Designing a minibinder against a Lysobacter tyrosine phosphatase

Our target is a tyrosine phosphatase from Lysobacter, with this sequence: MAIRELLASSGLPVDDLDTSAIEWWVADREGELAGVVGLERHGQAGLLRSLAVNDRIRGGGLGRRLVERIELHARAQGLSQLVLLTQTASDFFSRLGYERVERQTIPAAVRDSAQFRSICPASAACMRKYLSGFEGS

The starting minibinder has this sequence: RSAGFRIIFKLPGGGLMAVEELSEDTIRFEIEPPEPEEPSEEAIREYRRIVEKELRESGYEDFELVEVEPKEEEYRRGRRIYRFVYIYRRRR

Predicted complex (target, then binder):
Amino acid sequence: MAIRELLASSGLPVDDLDTSAIEWWVADREGELAGVVGLERHGQAGLLRSLAVNDRIRGGGLGRRLVERIELHARAQGLSQLVLLTQTASDFFSRLGYERVERQTIPAAVRDSAQFRSICPASAACMRKYLSGFEGS
Amino acid sequence: RSAGFRIIFKLPGGGLMAVEELSEDTIRFEIEPPEPEEPSEEAIREYRRIVEKELRESGYEDFELVEVEPKEEEYRRGRRIYRFVYIYRRRR
Repeated sequence: MAIRELLASSGLPVDDLDTSAIEWWVADREGELAGVVGLERHGQAGLLRSLAVNDRIRGGGLGRRLVERIELHARAQGLSQLVLLTQTASDFFSRLGYERVERQTIPAAVRDSAQFRSICPASAACMRKYLSGFEGS
Repeated sequence: RSAGFRIIFKLPGGGLMAVEELSEDTIRFEIEPPEPEEPSEEAIREYRRIVEKELRESGYEDFELVEVEPKEEEYRRGRRIYRFVYIYRRRR
């Protein structure tokens, strides 16, 4: 099955995902959509956005691999940090090296994003991971 | 047999890439062009450059190409979709 057919049958046609400056990564397991995460660049910071998550990806293996892949991409793009808001996944991201932070410590460019200003509830935890430059040894 | 995941993302220019770590030592890349494109030697070479750029940016430095496998599928009204599959294996 073509990749674009898989995405369309899962409700993620490529044209719909191309409507913004958000880069996206889709995790697929045996032809089944397992997760979609977007990266929105704001200067030297990236904002991670979860677009969809399949219940079958519990256990962290898929989620971890997806986040690790995105972190490699972000490092290659010269980003110094990744930031996210989450209501339910703070323990997961803590295990991946993200720390809870106060929103005012986040770069202004990220705080001015729609995600921070209006989309996510004020109660969502703000988490950050600094990316070392090129650390692939 | 792998319980691995494919990570799928869009390439500059509109094509799609899928990346799958088949094992600790073997990585499979798949490119689906934005438009149907038959697998000429030139196309295979061009998409190889794209894959190797991704390989380097992802920190996979000790891998070498071991297989190229264009795949053909029928899509609609007899149209063909070609996917360009590249398999890399870690040296040593």

All structures and outcomes here are computed predictions, and none has been tested by experiment.

The first design changes binder Arg6 to Glu and Glu54 to Arg, and is predicted to diminish binding sharply. Originally, Arg6 in the binder's first strand forms a salt bridge with target Asp28, and Glu54 in its helix forms one with target Arg69. Each reversal would bring like charges together, which may be why the binder can no longer be placed reliably. The starting sequence remains our working design.

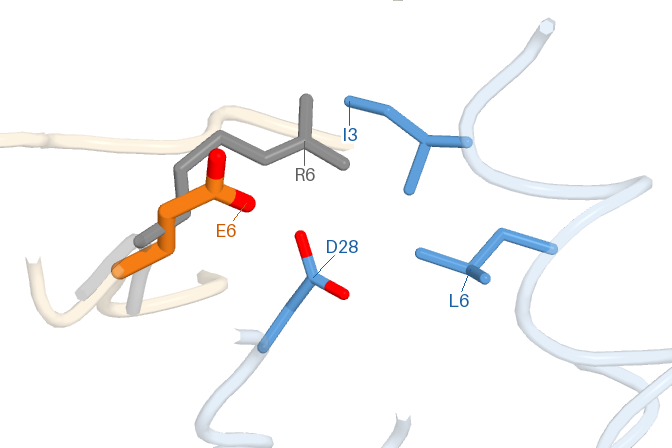
Arg6 to Glu is overlaid on the earlier pose, with the old side chain gray, the new one orange, and target Ile3, Leu6 and Asp28 blue. In every panel, a dashed line is a polar contact in that particular model; the text counts only contacts that most of the models share.

Next come Arg6 to His, Ala18 to Leu, Ile81 to Val and Arg83 to Leu. Predicted affinity is far lower. No dependable pose emerges, so we can only infer that histidine, shorter and mostly neutral, is a poor partner for target Asp28. The other edits, near the target's first few residues, may share the blame.

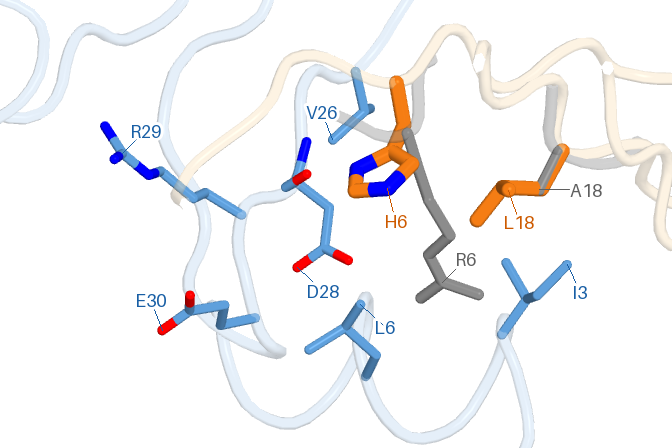
Arg6 to His and Ala18 to Leu are overlaid on the earlier pose, near target Ile3, Val26 and Asp28.

Now we change Phe9 to Trp and Glu67 to Ser, a pair predicted to boost binding. In the first strand, Phe9 rests against target Trp25. Tryptophan keeps that contact and also reaches target Arg69, plausibly because its broader ring suits an arginine side chain. Binder position 67 makes no lasting contact before or after. Both edits enter the working design.

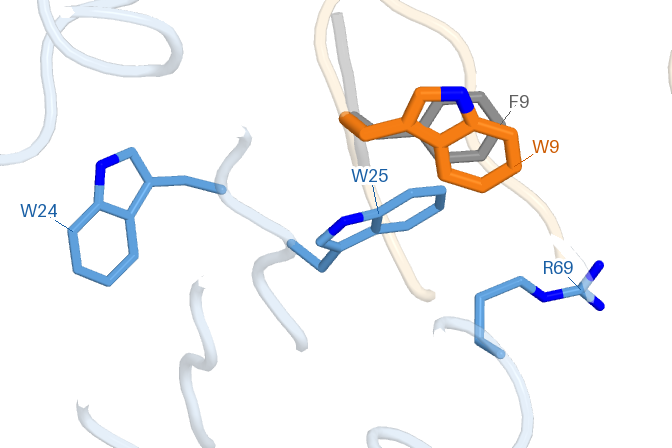
Phe9 to Trp is shown with target Trp24, Trp25 and Arg69.

Changing Lys10 to Ile and Arg83 to Val is predicted to be damaging. Lys10 lies along target Val14, Leu17 and Asp18, pairing its charge with the aspartate. Isoleucine still touches the latter two but cannot form the salt bridge, while valine at binder position 83 gives up a contact with target Ile3. Either loss could matter.

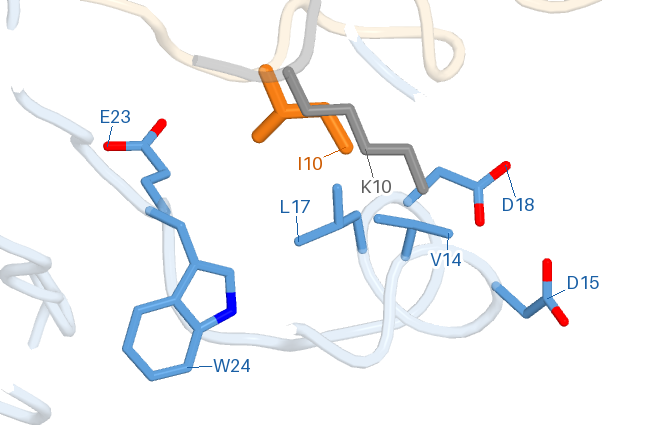
Lys10 to Ile appears beside target Val14, Leu17 and Asp18.

Consider Phe5 to Tyr, Arg6 to Asp, Ile7 to Val and Leu16 to Arg together. Predicted affinity falls steeply, and the binder's placement becomes uncertain. Aspartate would face target Asp28, and arginine would put a charge where Leu16 meets the nonpolar target residues Ile3, Leu7 and Val14. Both are plausible causes, though we cannot separate the four edits.

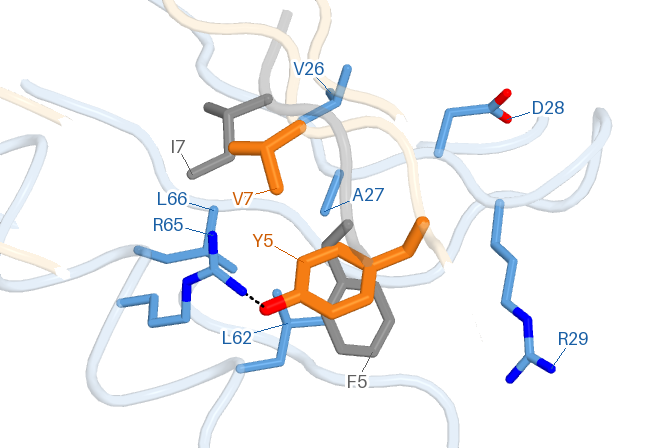
Phe5 to Tyr and Ile7 to Val are drawn with target Arg29, Leu62, Arg65 and Leu66.

With Arg6 to His and Glu73 to Asp, the design is predicted to diminish binding greatly. Histidine keeps the backbone hydrogen bond to target Asp28 but loses the salt bridge. In the binder's fourth strand, the shorter aspartate lets go of target Met1 and Ala2, and the whole pose shifts. Keeping that backbone bond is apparently not enough.

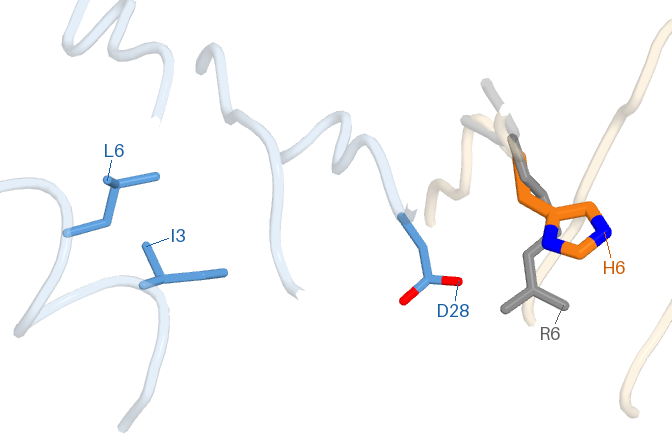
Arg6 to His is shown near target Ile3, Leu6 and Asp28.

Another design combines Arg6 to Asn, Ile8 to Leu, Glu54 to Lys and Ser58 to Trp. It is predicted to be severely damaging and yields no trustworthy pose. The edits remove the charge partners of target Asp28 and Arg69, along with the serine that hydrogen bonds to Arg69, so they probably disturb strand and helix at once.

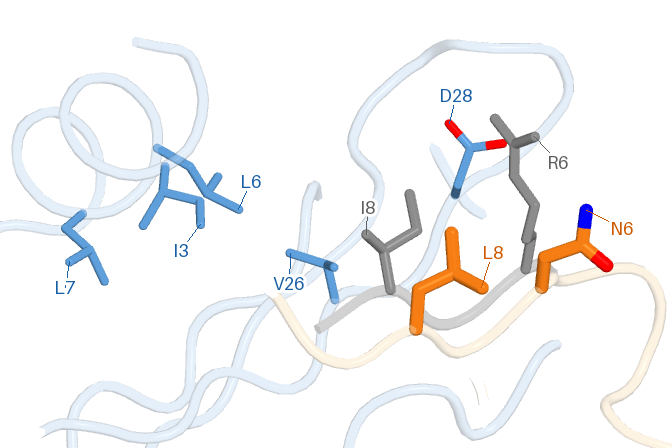
Ile8 to Leu and Arg6 to Asn appear with target Ile3, Val26 and Asp28.

Suppose we change Arg6 to Met, Glu32 to Asp, Glu73 to Gly and Glu74 to Gly. Predicted affinity is much lower. Methionine is long but uncharged, and retains only the backbone bond to target Asp28. Binder Asp32 still pairs with target Arg4 but loses glutamate's hydrogen bonds to the backbone of target Ile3 and Arg4. The glycines may also loosen the fourth strand.

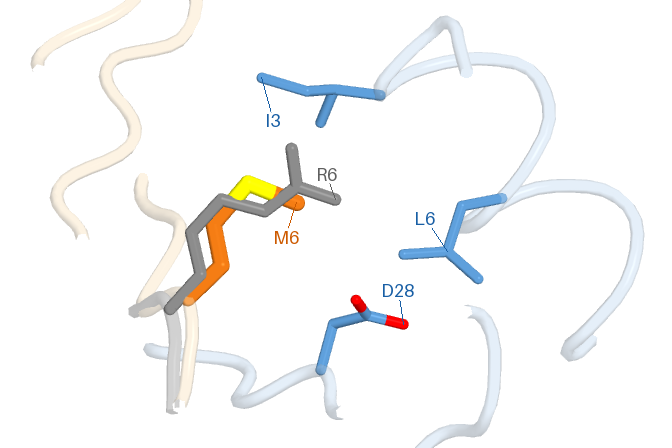
Arg6 to Met is drawn beside target Ile3, Leu6 and Asp28.

The combination of Ile8 to Arg, Val19 to Ile, Glu32 to Asp and Tyr60 to Asn is predicted to be tolerated. In a shifted pose, binder Arg8 keeps the backbone bond to target Val26 and adds a salt bridge to Asp28, while binder Ile19 settles against target Arg69. Binder positions 32 and 60 lose their contacts, and Lys10 its salt bridge. Gains and losses seem to cancel, and the working design stays as it is.

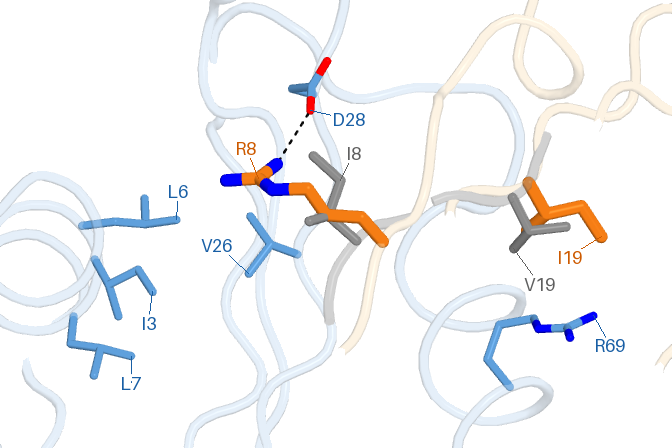
Ile8 to Arg and Val19 to Ile are shown with target Val26, Asp28 and Arg69.

When we change Glu30 to Ala and Glu73 to Gln, predicted affinity is lower. Binder Glu30 only grazes target Ile3, so alanine gives up little direct contact. Glutamine stays against target Ala2 but loses the hydrogen bond to the backbone of Met1. Binder Lys10 also loses its salt bridge, so the cost may be partly indirect.

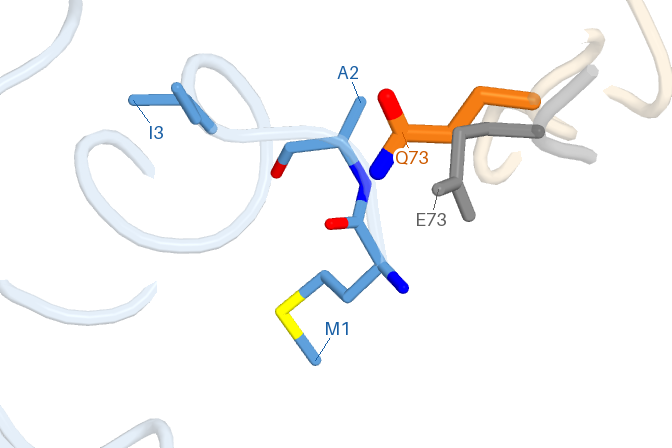
Glu73 to Gln appears beside target Met1, Ala2 and Ile3.

Next, Arg76 to Pro with Ile81 to Ser is predicted to diminish binding. Ile81, in the fifth strand, leans on target Arg4, and the small, polar serine does not. Proline may also reshape the binder's loop, since neighboring Tyr75 comes away from target Arg4 and Glu5.

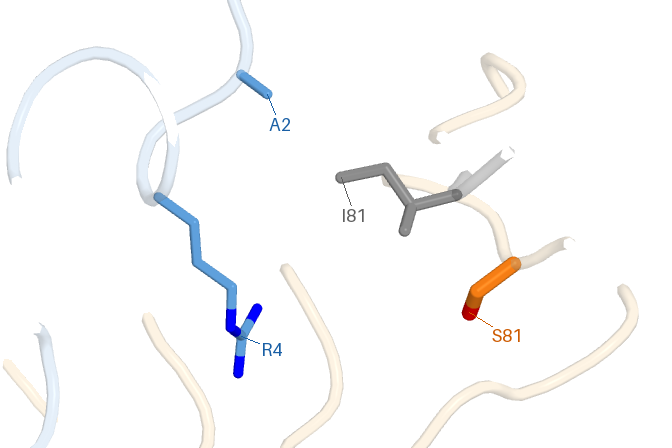
Ile81 to Ser is drawn with target Ala2 and Arg4.

Now take Ala3 to Asp, Tyr60 to Lys, Lys71 to Arg and Tyr75 to Asp. Predicted affinity is about the same. Binder Asp3 gains a salt bridge to target Arg65, but position 60 loses its hydrogen bond to target Arg69, and Asp75 brings a like charge close to target Glu5. These effects may offset one another, and the edits are not kept.

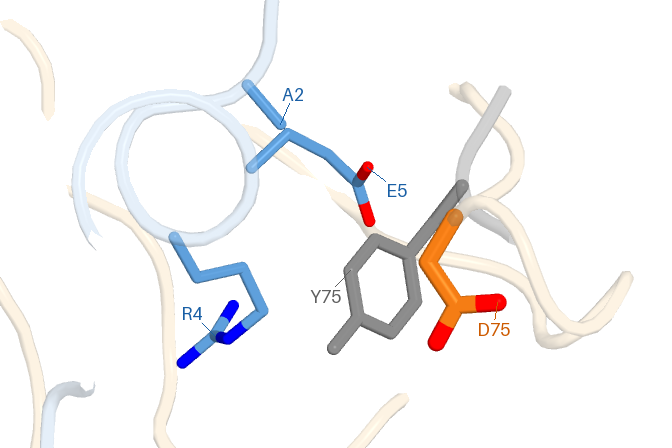
Tyr75 to Asp is shown near target Ala2, Arg4 and Glu5.

A design with Lys10 to Trp and Glu30 to Leu is predicted to be damaging. The tryptophan finds target Leu7, Leu17 and Trp24, and the leucine meets target Ile3, but the salt bridge to target Asp18 disappears, as do hydrogen bonds from binder Tyr60 and Glu73. The added nonpolar contact seemingly fails to repay those losses.

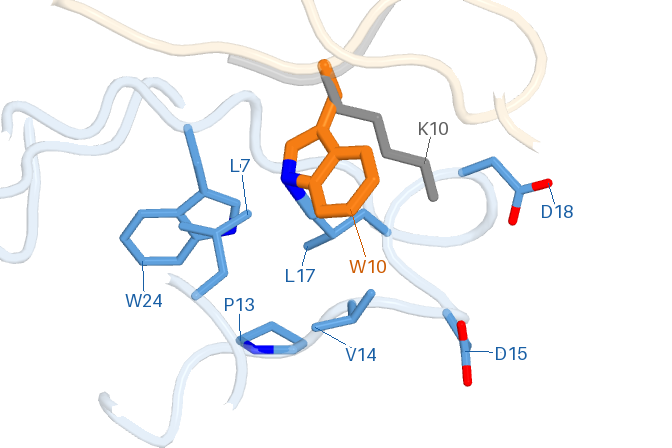
Lys10 to Trp appears among target Leu7, Leu17, Asp18 and Trp24.

Changing Ser2 to Tyr and Ile8 to Leu leaves predicted affinity essentially unchanged. Leucine preserves the backbone bond to target Val26 and touches Ile3, Leu7 and Val26, while the tyrosine merely brushes target Arg65. Binder position 8 looks accommodating, perhaps because its hydrogen bond needs no particular side chain. We keep the working design.

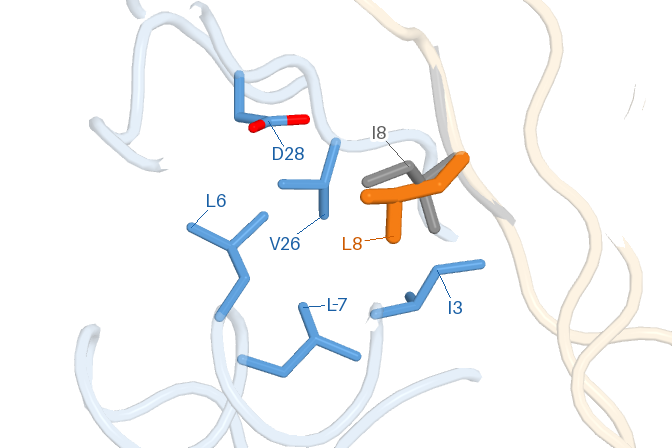
Ile8 to Leu is drawn with target Ile3, Leu7 and Val26.

Then we have Trp9 to Phe and Arg77 to Pro, which together are predicted to diminish binding. Phenylalanine holds on to target Trp25 but no longer reaches Arg69. This supports a role for the larger ring, although the proline, which has no stable contact with the target, could act through the shape of its loop.

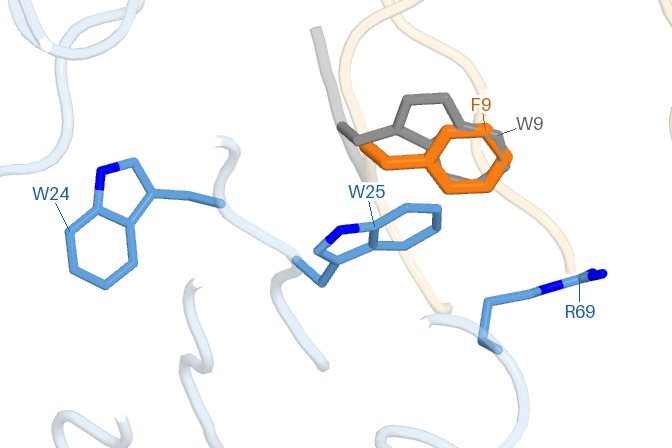
Trp9 to Phe is shown beside target Trp24, Trp25 and Arg69.

For Leu16 to Val with Val19 to Trp, both in the second strand, predicted affinity is lower. Leu16 fits among target Ile3, Arg4, Leu7 and Val14, and valine appears too short to reach them. The new tryptophan lies against target Arg69, but apparently does not make up the difference.

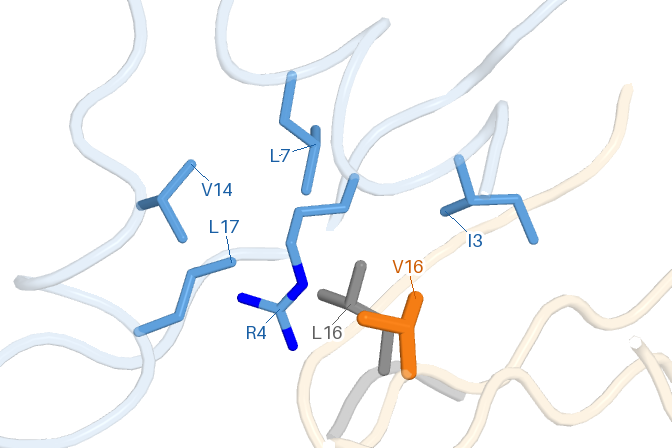
Leu16 to Val appears with target Ile3, Arg4, Leu7 and Val14.

Pairing Phe5 to Tyr with Trp9 to Phe is predicted to be damaging. In the binder's opening loop, tyrosine keeps most of the old packing and adds a hydrogen bond to target Arg29. Position 9 again loses target Arg69. That this reversal fares worse with different companion edits strengthens the case for tryptophan.

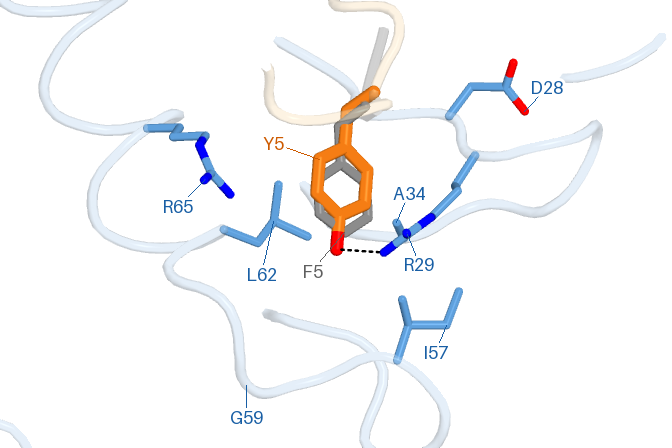
Phe5 to Tyr is drawn among target Arg29, Ile57 and Leu62.

Now consider Arg1 to Asn, Lys53 to Phe, Glu57 to Ile and Tyr75 to Asp. This set is predicted to be advantageous. On the binder's helix, Glu57 touches target Ala76, whereas isoleucine rests against target Leu72 and His73. Binder Phe53 skims target Ala76, and binder Glu54 gains contact with target His73. Asn1 makes no lasting contact, and Asp75 again sits near the like charge of target Glu5, although binder Arg76 now bonds to that glutamate through its backbone. Better nonpolar packing between the helices is a reasonable explanation, but no edit is isolated. All four join the working design.

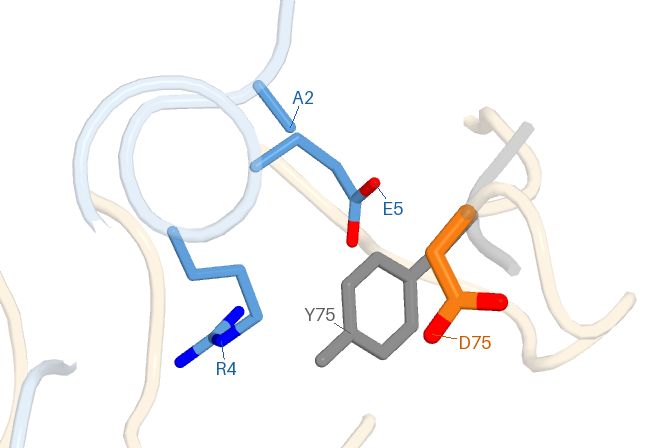
Tyr75 to Asp appears alongside target Ala2, Arg4 and Glu5.

From there we change Phe5 to Ile, Leu16 to Tyr, Asp75 to Glu and Ile81 to Leu, and the set is predicted to be tolerated. Binder Ile5 still meets target Arg29 and Leu62, and Tyr16 still covers target Ile3 and Leu7. Some packing is lost, including much of that at position 81, perhaps offset by Glu75 staying clear of target Glu5. These edits are not carried forward.

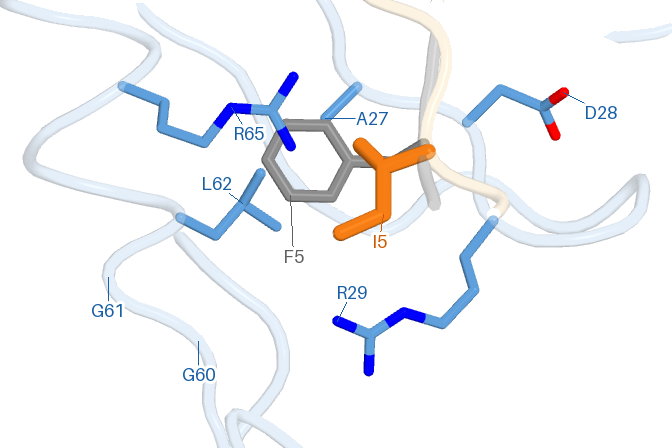
Phe5 to Ile is shown with target Arg29, Leu62 and Arg65.

The best design overall therefore carries Arg1 to Asn, Phe9 to Trp, Lys53 to Phe, Glu57 to Ile, Glu67 to Ser and Tyr75 to Asp. Its predicted affinity is far higher than that of the start, and its interface is modelled with confidence.

Here is its sequence: NSAGFRIIWKLPGGGLMAVEELSEDTIRFEIEPPEPEEPSEEAIREYRRIVEFELRISGYEDFELVSVEPKEEEDRRGRRIYRFVYIYRRRR

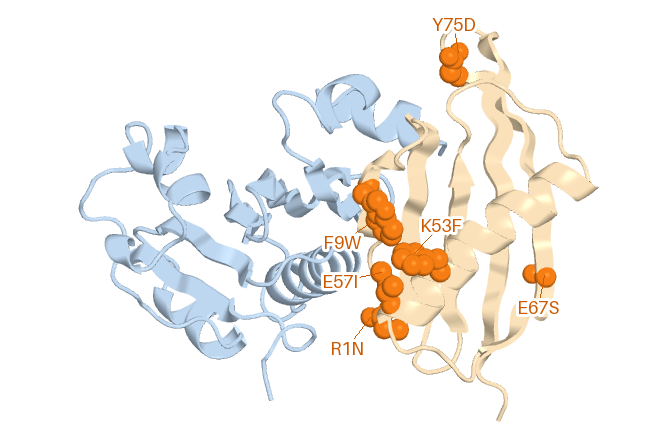
The whole final complex shows the target in pale blue, the binder in pale orange, and side chains that differ from the start as orange spheres.

So what does this target want? The predictions favor a binder strand that pairs with the backbone of target Val26 and Asp28. Along it, they favor arginine at position 6 for target Asp28, tryptophan at 9 for target Trp25 and Arg69, and lysine at 10 for target Asp18, while position 8 is more forgiving. Every design that replaces Arg6 fares far worse, though each carries other edits too.

Around that strand, the predictions favor sizeable nonpolar or aromatic side chains: binder positions 5 and 7 against the target helix bearing Leu62 and Leu66, 16 against target Ile3 and Leu7, 81 beside target Ala2, and probably 57 against target Leu72 and His73. Binder Glu54 and Glu32 complement target Arg69 and Arg4, although the contacts of Glu32 can be lost in a tolerated design. The changes to avoid, on these predictions, are removing the positive charge at 6 or 10, reversing the charge at 54, and shrinking the side chains at 9, 16 or 81.